# Designing an antibody against a helix and strand of TonB

The binder covers a helix, the loop leading into it and a nearby strand on the energy transducer TonB from an unclassified Chryseobacterium. It is an antibody Fv, with its heavy chain over the helix and strand and its light chain mainly over the loop and the start of the helix. Nothing here has been tested at the bench: the structures and all effects on binding are a model's predictions.

Target sequence, possibly a single domain: MQKRITLFIGILINFIVFAQTPSGVWRSSVIIPEEIFQKFGFTEAQLKTDTEPQFPGGIHILRMTVADKIDLGNVKSSKDRLKTTLYFVIESDGKISDVISIGDNDDFNKEGERIIKSIKNIWTPAKLNGEPVRFIYALPLTMAFE

Starting design: VH: QVQLQESGAEVMKPGASVKISCKATGYTDTPYTIEWVKQRPGHGLEWIGEIFPKKGFVYYNEKFKGKATFTADTSSNTAYMQLSSLTSEDSAVYYCARIDYSGEYWGQGTTLTVSS VL: DIELTQSPATLSVTPGDSVSLSCRASQSVSNELHWYQQKSHESPRLLIKYASQLVSGIPSRFSGSGSGTDFTLSINSVETEDFGMYFCQQDYSQLFTFGGGTKLEIK

The two are predicted to dock like this:
């Protein structure tokens, strides 16, 4: 009973992921870890929206804004390369509420979180069936010295 | 007015590396990116990635990780792309493009030929 | 990756004809779809940004429409200088992609 149900559920999960839009679990090259879903109180199904959040002026402007705001004096590293991924919640009113980073340098993580918290621009929220909904946004940052 | 000048055409042997430059003139002291784009006949345009030269932030298309490496020299206002372990698949025209809050500016392209 | 499919691959016309070029995205890109022209031996040139916004200095015979997954570039009364390649490009996702292009050629 249990093994048959587990195998059938596993097949259904694969079908669901394959048959649905790629807006949820896997987006471009950015994967959202399970601990982020847990910490933000999301399920994977909640990321299956009709539209995703848009930053004013688009992703180019978001990336430039983050790069411009970073203070290298706050980051101590002997590495040639720093990498983090910033995960944050875009609320149904377009405001950022929470941010968590996962990366290889604590100072870089903290600086990235500080910057995201400082961005007060109102996003266009994700929508599902015409209604604004919360969404987890993932922004990878890689800084290469030299 | 911003203008981008790329380095000249290159003919390289397989297995070599090449460094393509992209020099800006008429720039302003505002945040900007340099985008790198590959064009082969029959394959269209492919985005390789971008660099934010002022702070050294980079983002690579996964297809080009390990192939392309971006650097920049802010004192000379020049961005660079190095292509490693060259093969015939790397033969293409390579463009740099500058994007800032005011517009988008393209270099003239660098033709790379990799031949045995 | 968001795939952009352009059709037709080649469009043969006589100067003075009006034409429409199609770009279809594999998922919604909202209005973050841009159109480029590339003439032989030249770098790409931005024509239309955000689906429908004509870039300063581009002739008014060019126009863009669409949102979501289906986009159209229209050229009203093609001129001899318009022959070349046309690409759509999306920056909705963090991985930018281009369409395969439409070649506009003289009949």
């Amino acid at each position: 009973m249990q093994k048959r149900i587990t195998l059938f559920i596993g097949i259904l999960i694969n079908f669901i992921v394959f048959a649905q839009t790629p807006s949820g679990v896997w987006r471009s090259s950015v994967i959202i870890p399970e601990e982020i879903f847990q910490k933000f109180g999301f399920t994977e199904a909640q990321l299956k929206t009709d539209t995703e959040p848009q930053f004013p002026g688009g992703i180019h402007i978001l990336r430039m804004t983050v790069a411009d705001k970073i203070d290298l004096g706050n980051v101590k590293s002997s590495k040639d390369r720093l990498k983090t991924t910033l995960y944050f919640v875009i609320e149904s009113d377009g405001k950022i509420s929470d941010v968590i980073s996962i990366g290889d340098n604590d100072d870089f993580n903290k600086e990235g979180e500080r910057i995201i918290k400082s961005i007060k621009n109102i996003w266009t929220p994700a929508k599902l069936n015409g209604e604004p909904v919360r969404f987890i946004y993932a922004l990878p940052l890689t800084m290469a010295f030299e | 007015q911003v203008q981008l000048q790329e380095s000249g055409a290159e003919v390289m042997k397989p297995g070599a590396s090449v460094k393509i430059s992209c020099k800006a003139t008429g720039y302003t002291d505002t945040p900007y990116t340099i985008e790198w784009v590959k064009q082969r006949p029959g394959h269209g345009l492919e985005w390789i990635g971008e660099i934010f030269p002022k702070k050294g932030f980079v983002y690579y298309n996964e297809k080009f990780k390990g192939k392309a490496t971006f650097t920049a020299d802010t004192s000379s206002n020049t961005a660079y792309m190095q292509l490693s372990s060259l093969t015939s698949e790397d033969s293409a025209v390579y463009y740099c493009a500058r994007i800032d809050y005011s517009g988008e500016y393209w270099g003239q392209g660098t033709t790379l030929t990799v031949s045995s | 990756d968001i795939e952009l499919t352009q059709s037709p691959a080649t469009l043969s016309v006589t100067p003075g004809d009006s034409v429409s070029l199609s770009c279809r995205a594999s998922q919604s890109v909202s209005n973050e779809l841009h159109w480029y022209q590339q003439k032989s031996h030249e770098s790409p040139r931005l024509l239309i940004k955000y689906a429908s916004q004509l870039v300063s200095g581009i002739p008014s015979r060019f126009s863009g429409s669409g949102s979501g997954t289906d986009f159209t570039l229209s050229i009203n009364s093609v001129e001899t200088e318009d022959f070349g390649m046309y690409f759509c490009q999306q920056d909705y996702s963090q991985l930018f992609t281009f369409g395969g292009g439409t070649k506009l050629e003289i009949k």

Residues are numbered sequentially along each chain, not by an antibody scheme. Each round alters the current lead, initially the starting design, and is compared with it.

## Round 1: heavy-chain G103S

Heavy-chain Gly103, in CDR-H3, has no lasting contact with the target. Changing it to serine is predicted to strengthen binding greatly, and this design becomes the current lead.

Serine makes no lasting contact either, although the binder repositions. It may restrict a flexible loop to a useful shape, but the contacts do not explain the gain.

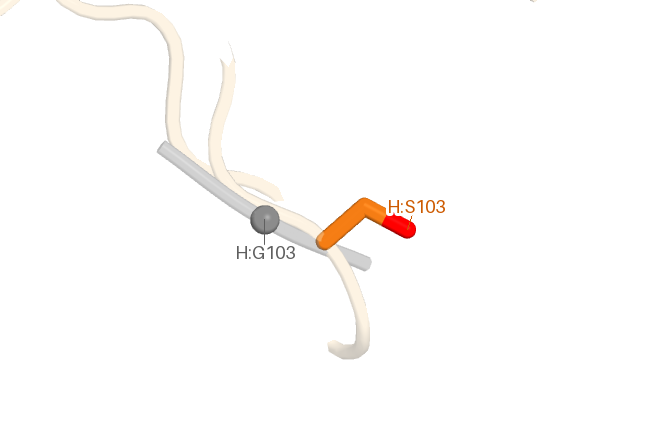
Heavy-chain G103S, with the old residue gray and the new orange; target residues, blue in close-ups, are too distant to appear here. In every panel, a dashed line is a polar contact in that particular model; the discussion ignores those that don't recur across predictions.

## Round 2: heavy-chain V58I and light-chain E32N

Heavy-chain Val58, in CDR-H2, rests against target Thr142, and their backbones hydrogen-bond. Light-chain Glu32, in CDR-L1, hydrogen-bonds to target Gln54. Predicted binding is about the same, so neither change is kept.

Isoleucine retains the backbone bond, which needs no particular side chain. Asparagine only grazes the target loop, and light-chain Ser30 also loses its bond to Gln54, suggesting that these bonds to Gln54 contribute little.

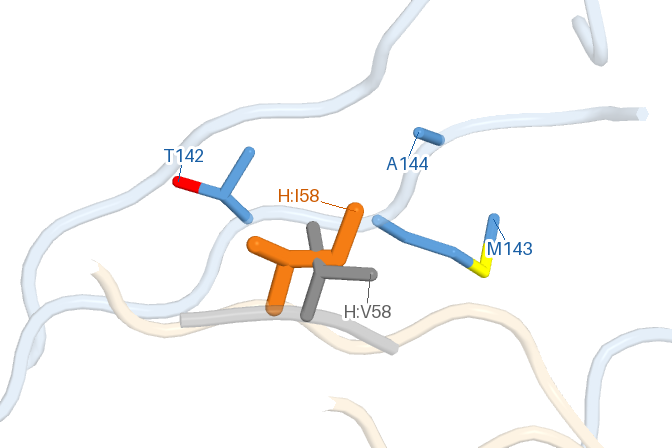
Heavy-chain V58I beside target Thr142, Met143 and Ala144.

## Round 3: light-chain S28K

Light-chain Ser28, in CDR-L1, brushes target Asp50 and Thr51. Lysine is expected neither to help nor to hurt, and the lead stands.

It just reaches Thr51 and forms no salt bridge with Asp50, probably remaining mostly in solvent.

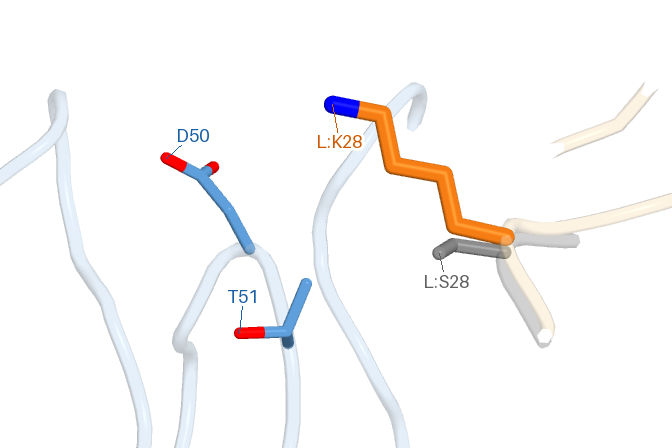
Light-chain S28K near target Asp50 and Thr51.

## Round 4: heavy-chain E50G and F52L

In CDR-H2, heavy-chain Glu50 forms a salt bridge with target Arg63, while Phe52 lies against target Ala67 and Asp68. Predicted binding is much weaker, and the pair is dropped.

Glycine abolishes the bridge, and leucine scarcely reaches Ala67. Heavy-chain Phe57 and Tyr101 also lose hydrophobic contacts as the binder moves. The smaller residues probably loosen the fit to the helix, though their effects cannot be separated.

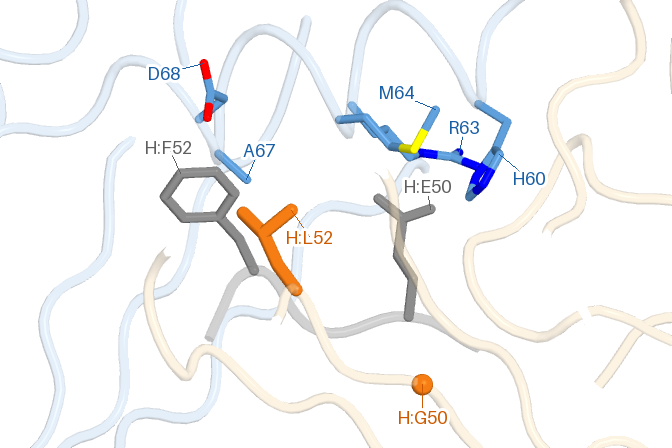
Heavy-chain E50G and F52L with target His60, Arg63, Met64, Ala67 and Asp68.

## Round 5: heavy-chain Y32E and Y101I

Heavy-chain Tyr32, in CDR-H1, grazes target Met64. Heavy-chain Tyr101, in CDR-H3, covers target Ile61 and Met64 and hydrogen-bonds to Thr65. Together the changes are expected to hurt and are discarded.

Neither new residue holds a contact. Heavy-chain Thr33 leaves Met64, and heavy-chain Phe52 trades target Asp68 for Arg63. Poorer coverage of the helix is a plausible cause.

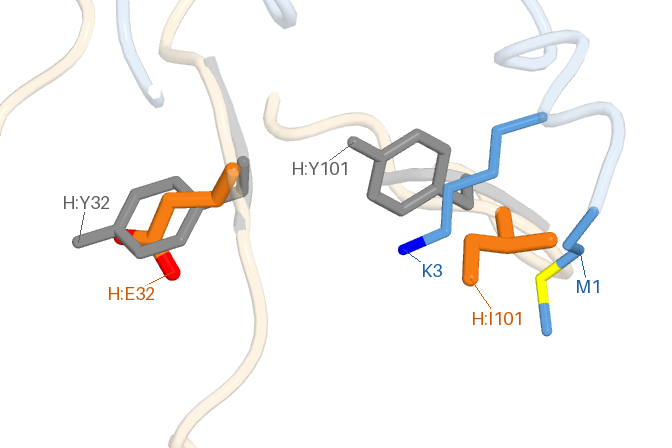
Heavy-chain Y32E and Y101I, with the old binder overlaid on the new pose and target Met1 and Lys3 drawn.

## Round 6: heavy-chain P31H

Heavy-chain Pro31, in CDR-H1, sits against target Asp68. Histidine is predicted to weaken binding sharply, so proline stays.

Histidine still meets Asp68, which gains a hydrogen bond from heavy-chain Tyr101 but loses touch with heavy-chain Phe52. That exchange hardly explains so large a loss; proline's rigidity may help shape the loop.

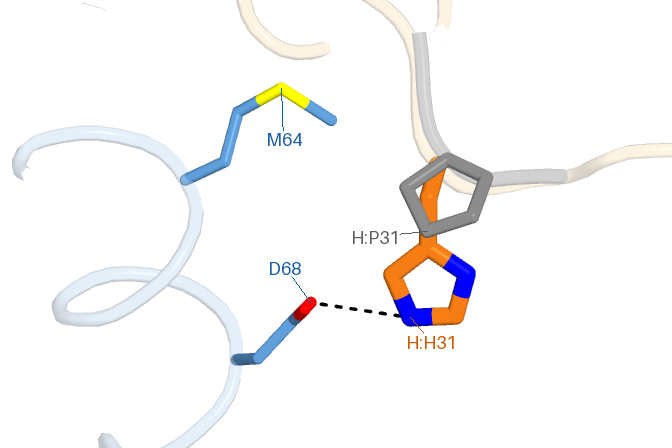
Heavy-chain P31H near target Met64 and Asp68, with the old binder overlaid on the new pose.

## Round 7: heavy-chain Y59Q and Y101I

Heavy-chain Tyr59, in CDR-H2, leans on target Arg63, and heavy-chain Tyr101 meets target Ile61, Met64 and Thr65. Predicted binding hardly moves, and the lead is retained.

Glutamine makes no stable contact, while isoleucine keeps Ile61. The binder settles differently, losing contacts that include the heavy-chain Glu50 salt bridge. New ones, such as heavy-chain Lys54 against target Asp68, may compensate, so neither that bridge nor Tyr101 appears indispensable.

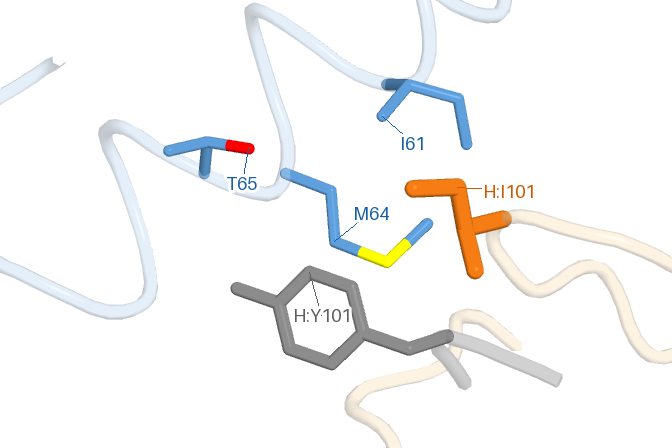
Heavy-chain Y101I beside target Ile61, Met64 and Thr65.

## Round 8: heavy-chain Y32F

This change removes the hydroxyl from heavy-chain Tyr32, which lightly touches target Met64. With predicted binding essentially unchanged, it is not adopted.

Phenylalanine makes the same glancing contact, suggesting that the hydroxyl adds little.

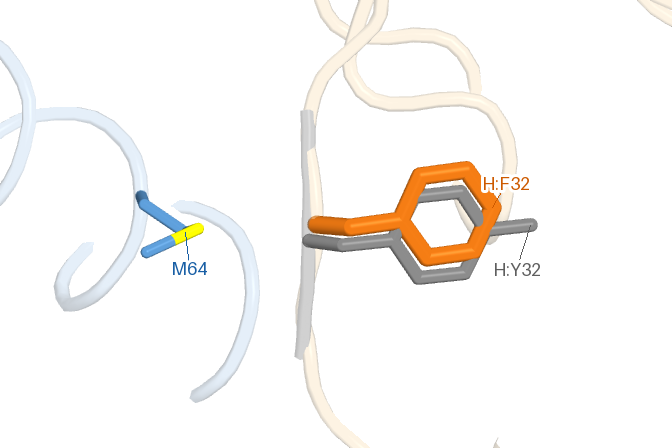
Heavy-chain Y32F next to target Met64.

## Round 9: heavy-chain V58I and Y101R

Heavy-chain Val58 pairs with target Thr142, while heavy-chain Tyr101 spans target Ile61, Met64 and Thr65. The combination is predicted to weaken binding and is set aside.

Isoleucine keeps the backbone bond. Arginine holds Ile61 and Thr65 but loses Met64, as does heavy-chain Thr33, and heavy-chain Phe52 leaves target Asp68. Since V58I is tolerated in round 2, a charge beside hydrophobic Met64 is the likelier cause, though it is not tested alone.

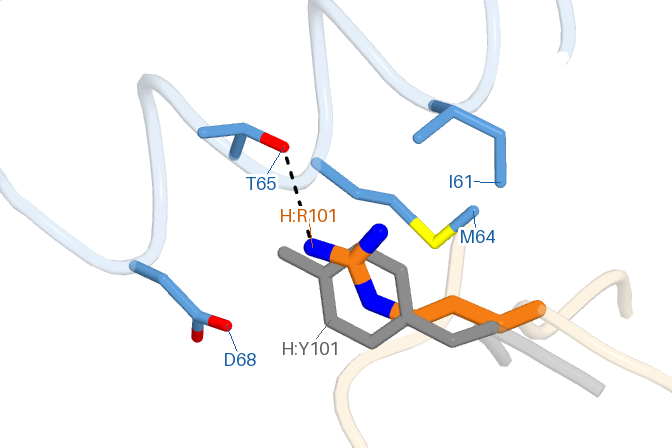
Heavy-chain Y101R with target Ile61, Met64, Thr65 and Asp68.

## Round 10: light-chain E32Y and L95V

Light-chain Glu32 hydrogen-bonds to target Gln54, whereas light-chain Leu95, in CDR-L3, has no persistent target contact. Predicted binding is stronger, and both changes enter the current lead.

Tyrosine lies across target Gln54, Gly57 and Gly58 and hydrogen-bonds to the Phe55 backbone. Glycines leave the backbone exposed, which may suit a flat ring. Valine stays clear of the target but could contribute indirectly.

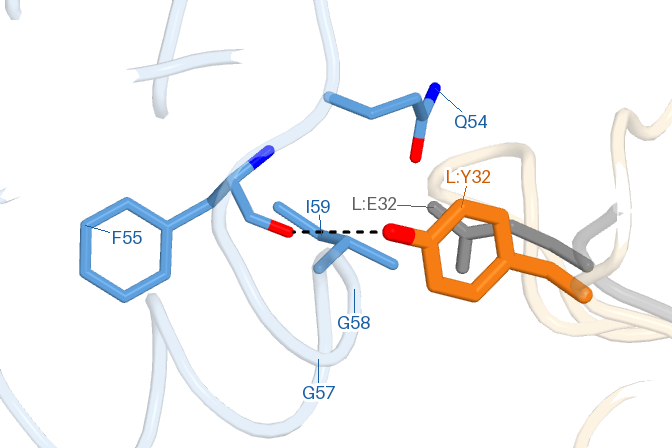
Light-chain E32Y with target Gln54, Phe55, Gly57, Gly58 and Ile59.

## Round 11: heavy-chain E35S and F52W

Heavy-chain Glu35, in CDR-H1, just reaches target His60, and heavy-chain Phe52 now covers target Met64, Ala67 and Asp68. These changes are expected to hurt, so the lead stands.

Serine has no lasting contact, tryptophan keeps Met64 and Ala67 but not Asp68, and heavy-chain Pro31 slips off Met64. The larger ring may fit poorly, although removing the glutamate could also matter.

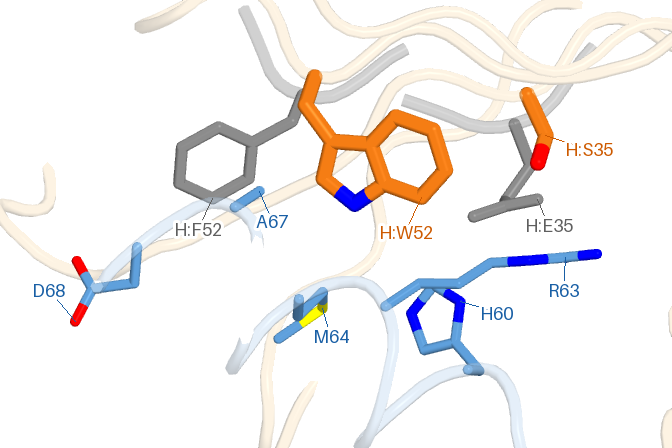
Heavy-chain E35S and F52W facing target His60, Arg63, Met64, Ala67 and Asp68.

## Round 12: light-chain Y32K

Lysine replaces light-chain Tyr32, which contacts target Gln54, Phe55, Gly57 and Gly58. Predicted binding is similar, and tyrosine stays.

Lysine retains only Gly58. The ring's extra contacts therefore seem dispensable, a warning against crediting them with the gain in round 10.

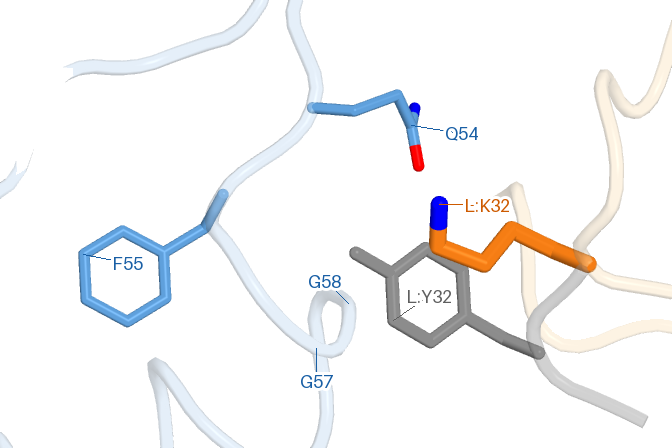
Light-chain Y32K beside target Gln54, Phe55, Gly57 and Gly58.

## Round 13: light-chain Y92S and F96W

In CDR-L3, light-chain Tyr92 hydrogen-bonds to target Gln54 and the Glu52 backbone, while light-chain Phe96 rests on target Ile59 and His60. No appreciable effect on binding is predicted, and neither change is kept.

Serine bonds to Gln54, and tryptophan only skims target His60 and Arg63. New hydrogen bonds may offset the losses: heavy-chain Glu50 reaches His60, and light-chain Gln94 reaches target Tyr137.

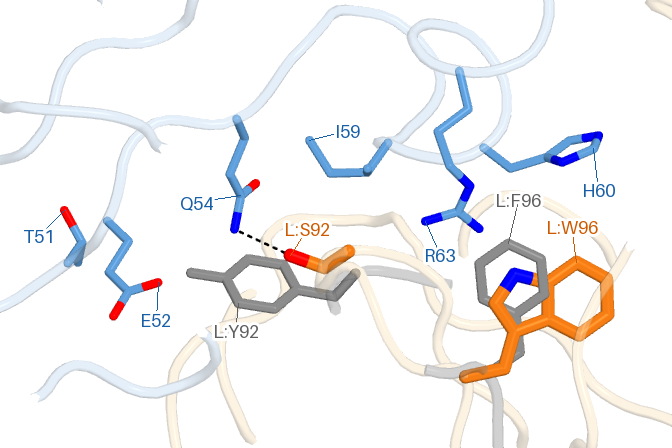
Light-chain Y92S and F96W with target Glu52, Gln54, Ile59, His60 and Arg63.

## Round 14: heavy-chain F57Y

Heavy-chain Phe57, in CDR-H2, sits among target Ala67, Ile70, Phe108 and Met143. Adding a hydroxyl makes predicted binding far weaker, and the change is rejected.

Tyrosine keeps only Ala67, and the displaced binder loses hydrogen bonds from heavy-chain Lys55 and Tyr101 to the helix. This hydrophobic pocket probably offers the hydroxyl neither room nor a polar partner.

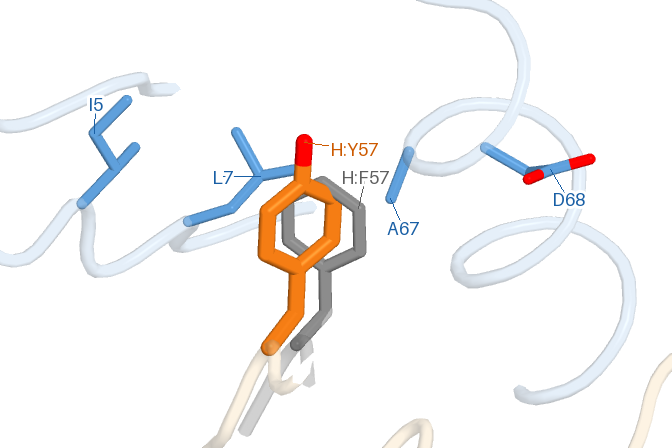
Heavy-chain F57Y, with the old binder overlaid on the new pose and target Ile5, Leu7, Ala67 and Asp68 drawn.

## Round 15: heavy-chain F52Y and light-chain Y50N

Heavy-chain Phe52 covers target Met64, Ala67 and Asp68. Light-chain Tyr50, in CDR-L2, lies against target Gly57 and hydrogen-bonds to its backbone. Predicted binding stays level, leaving the lead in place.

The new tyrosine preserves the ring's contacts and hydrogen-bonds to Asp68, while asparagine loses Gly57. The effects may cancel, or both may be small.

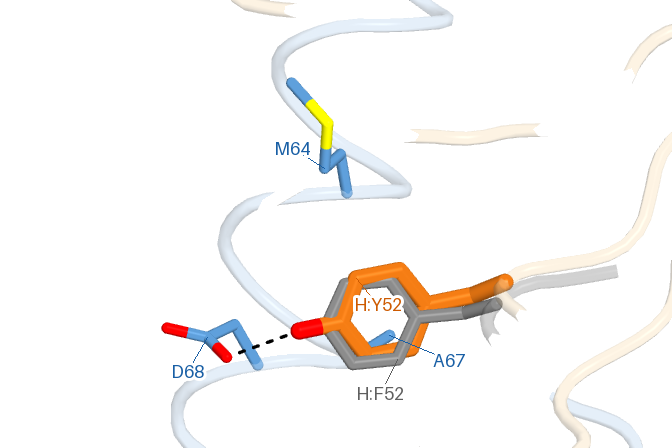
Heavy-chain F52Y against target Met64, Ala67 and Asp68.

## Round 16: light-chain Y50R

Light-chain Tyr50, the partner of target Gly57, now changes alone. Arginine is expected to make little difference and is not carried forward.

It only brushes Gly57, and several heavy-chain contacts with the helix rearrange. The tyrosine's hydrogen bond thus appears optional.

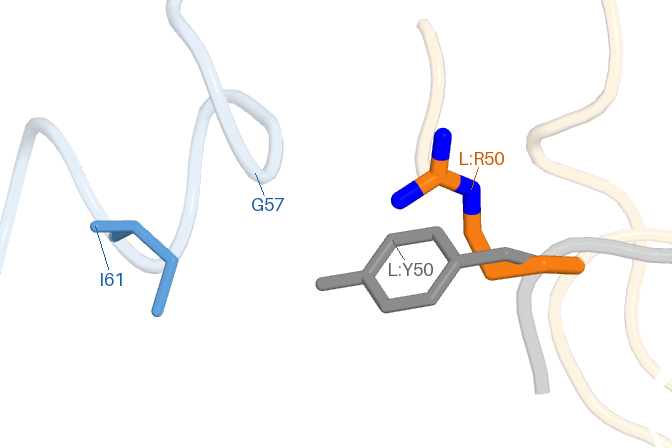
Light-chain Y50R near target Gly57 and Ile61.

## Round 17: light-chain S30G and D91R

Light-chain Ser30, in CDR-L1, has no stable target contact in the current lead, and light-chain Asp91, in CDR-L3, grazes target Ile59 and His60. The pair is predicted to strengthen binding and joins the lead.

Glycine makes no contact, and arginine grazes the same residues, while heavy-chain framework residue Thr71 now meets target Glu146. These contacts explain little; altered loop shape or local charge may be responsible.

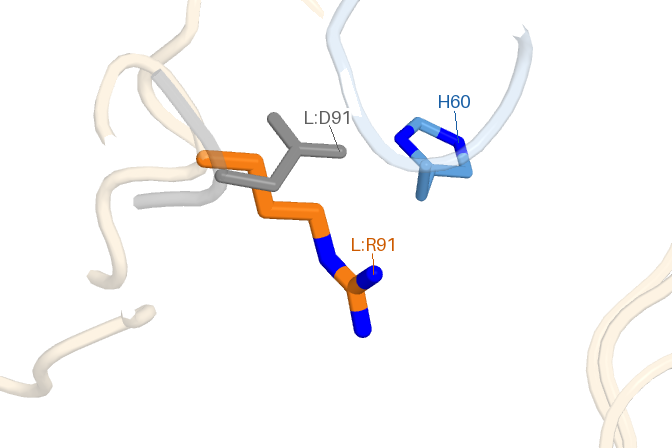
Light-chain D91R beside target His60.

## What the target asks of a binder

The best design overall carries heavy-chain G103S and light-chain S30G, E32Y, D91R and L95V. Its predicted binding is much stronger than that of the starting design, and its interface is modelled with confidence.

Final design: VH: QVQLQESGAEVMKPGASVKISCKATGYTDTPYTIEWVKQRPGHGLEWIGEIFPKKGFVYYNEKFKGKATFTADTSSNTAYMQLSSLTSEDSAVYYCARIDYSSEYWGQGTTLTVSS VL: DIELTQSPATLSVTPGDSVSLSCRASQSVGNYLHWYQQKSHESPRLLIKYASQLVSGIPSRFSGSGSGTDFTLSINSVETEDFGMYFCQQRYSQVFTFGGGTKLEIK

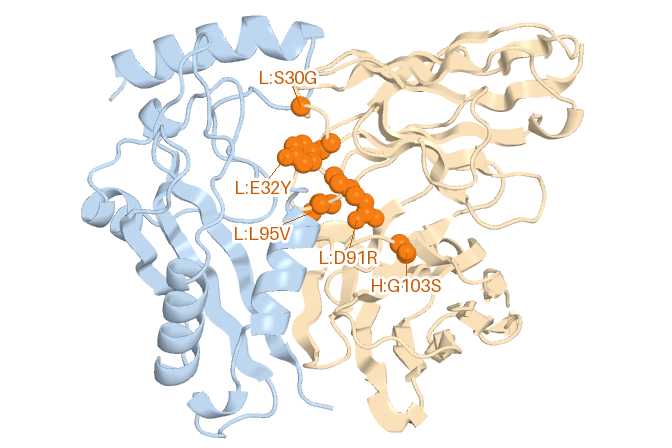
The final complex, with the target pale blue, the binder pale orange and side chains that differ from the start as orange spheres.

The predictions favor an interface built around CDR-H2. Heavy-chain position 57 suits a nonpolar phenylalanine in the pocket between helix and strand. Heavy-chain position 52 suits phenylalanine, or perhaps tyrosine, lying against target Asp68: predicted binding weakens whenever that contact is lost. Around them, heavy-chain Gly56 and Val58 pair with the strand backbone, Lys55 bonds to backbone at the helix end, and Glu50 meets target Arg63.

Along the helix, the predictions favor heavy-chain Pro31 and, less strictly, Tyr101. The light chain covers the target loop with tyrosines at 32, 50 and 92, all of which appear replaceable; its Gln94 contacts are untested. Positions with little direct contact also deserve attention, most clearly heavy-chain Ser103, but also light-chain Gly30 with Arg91.

The changes to avoid, on these predictions, lie in the heavy chain: a hydroxyl on Phe57, histidine in place of Pro31, shrinking positions 50 and 52 together, and combinations that put tryptophan at 52 or a charge at 32 or 101.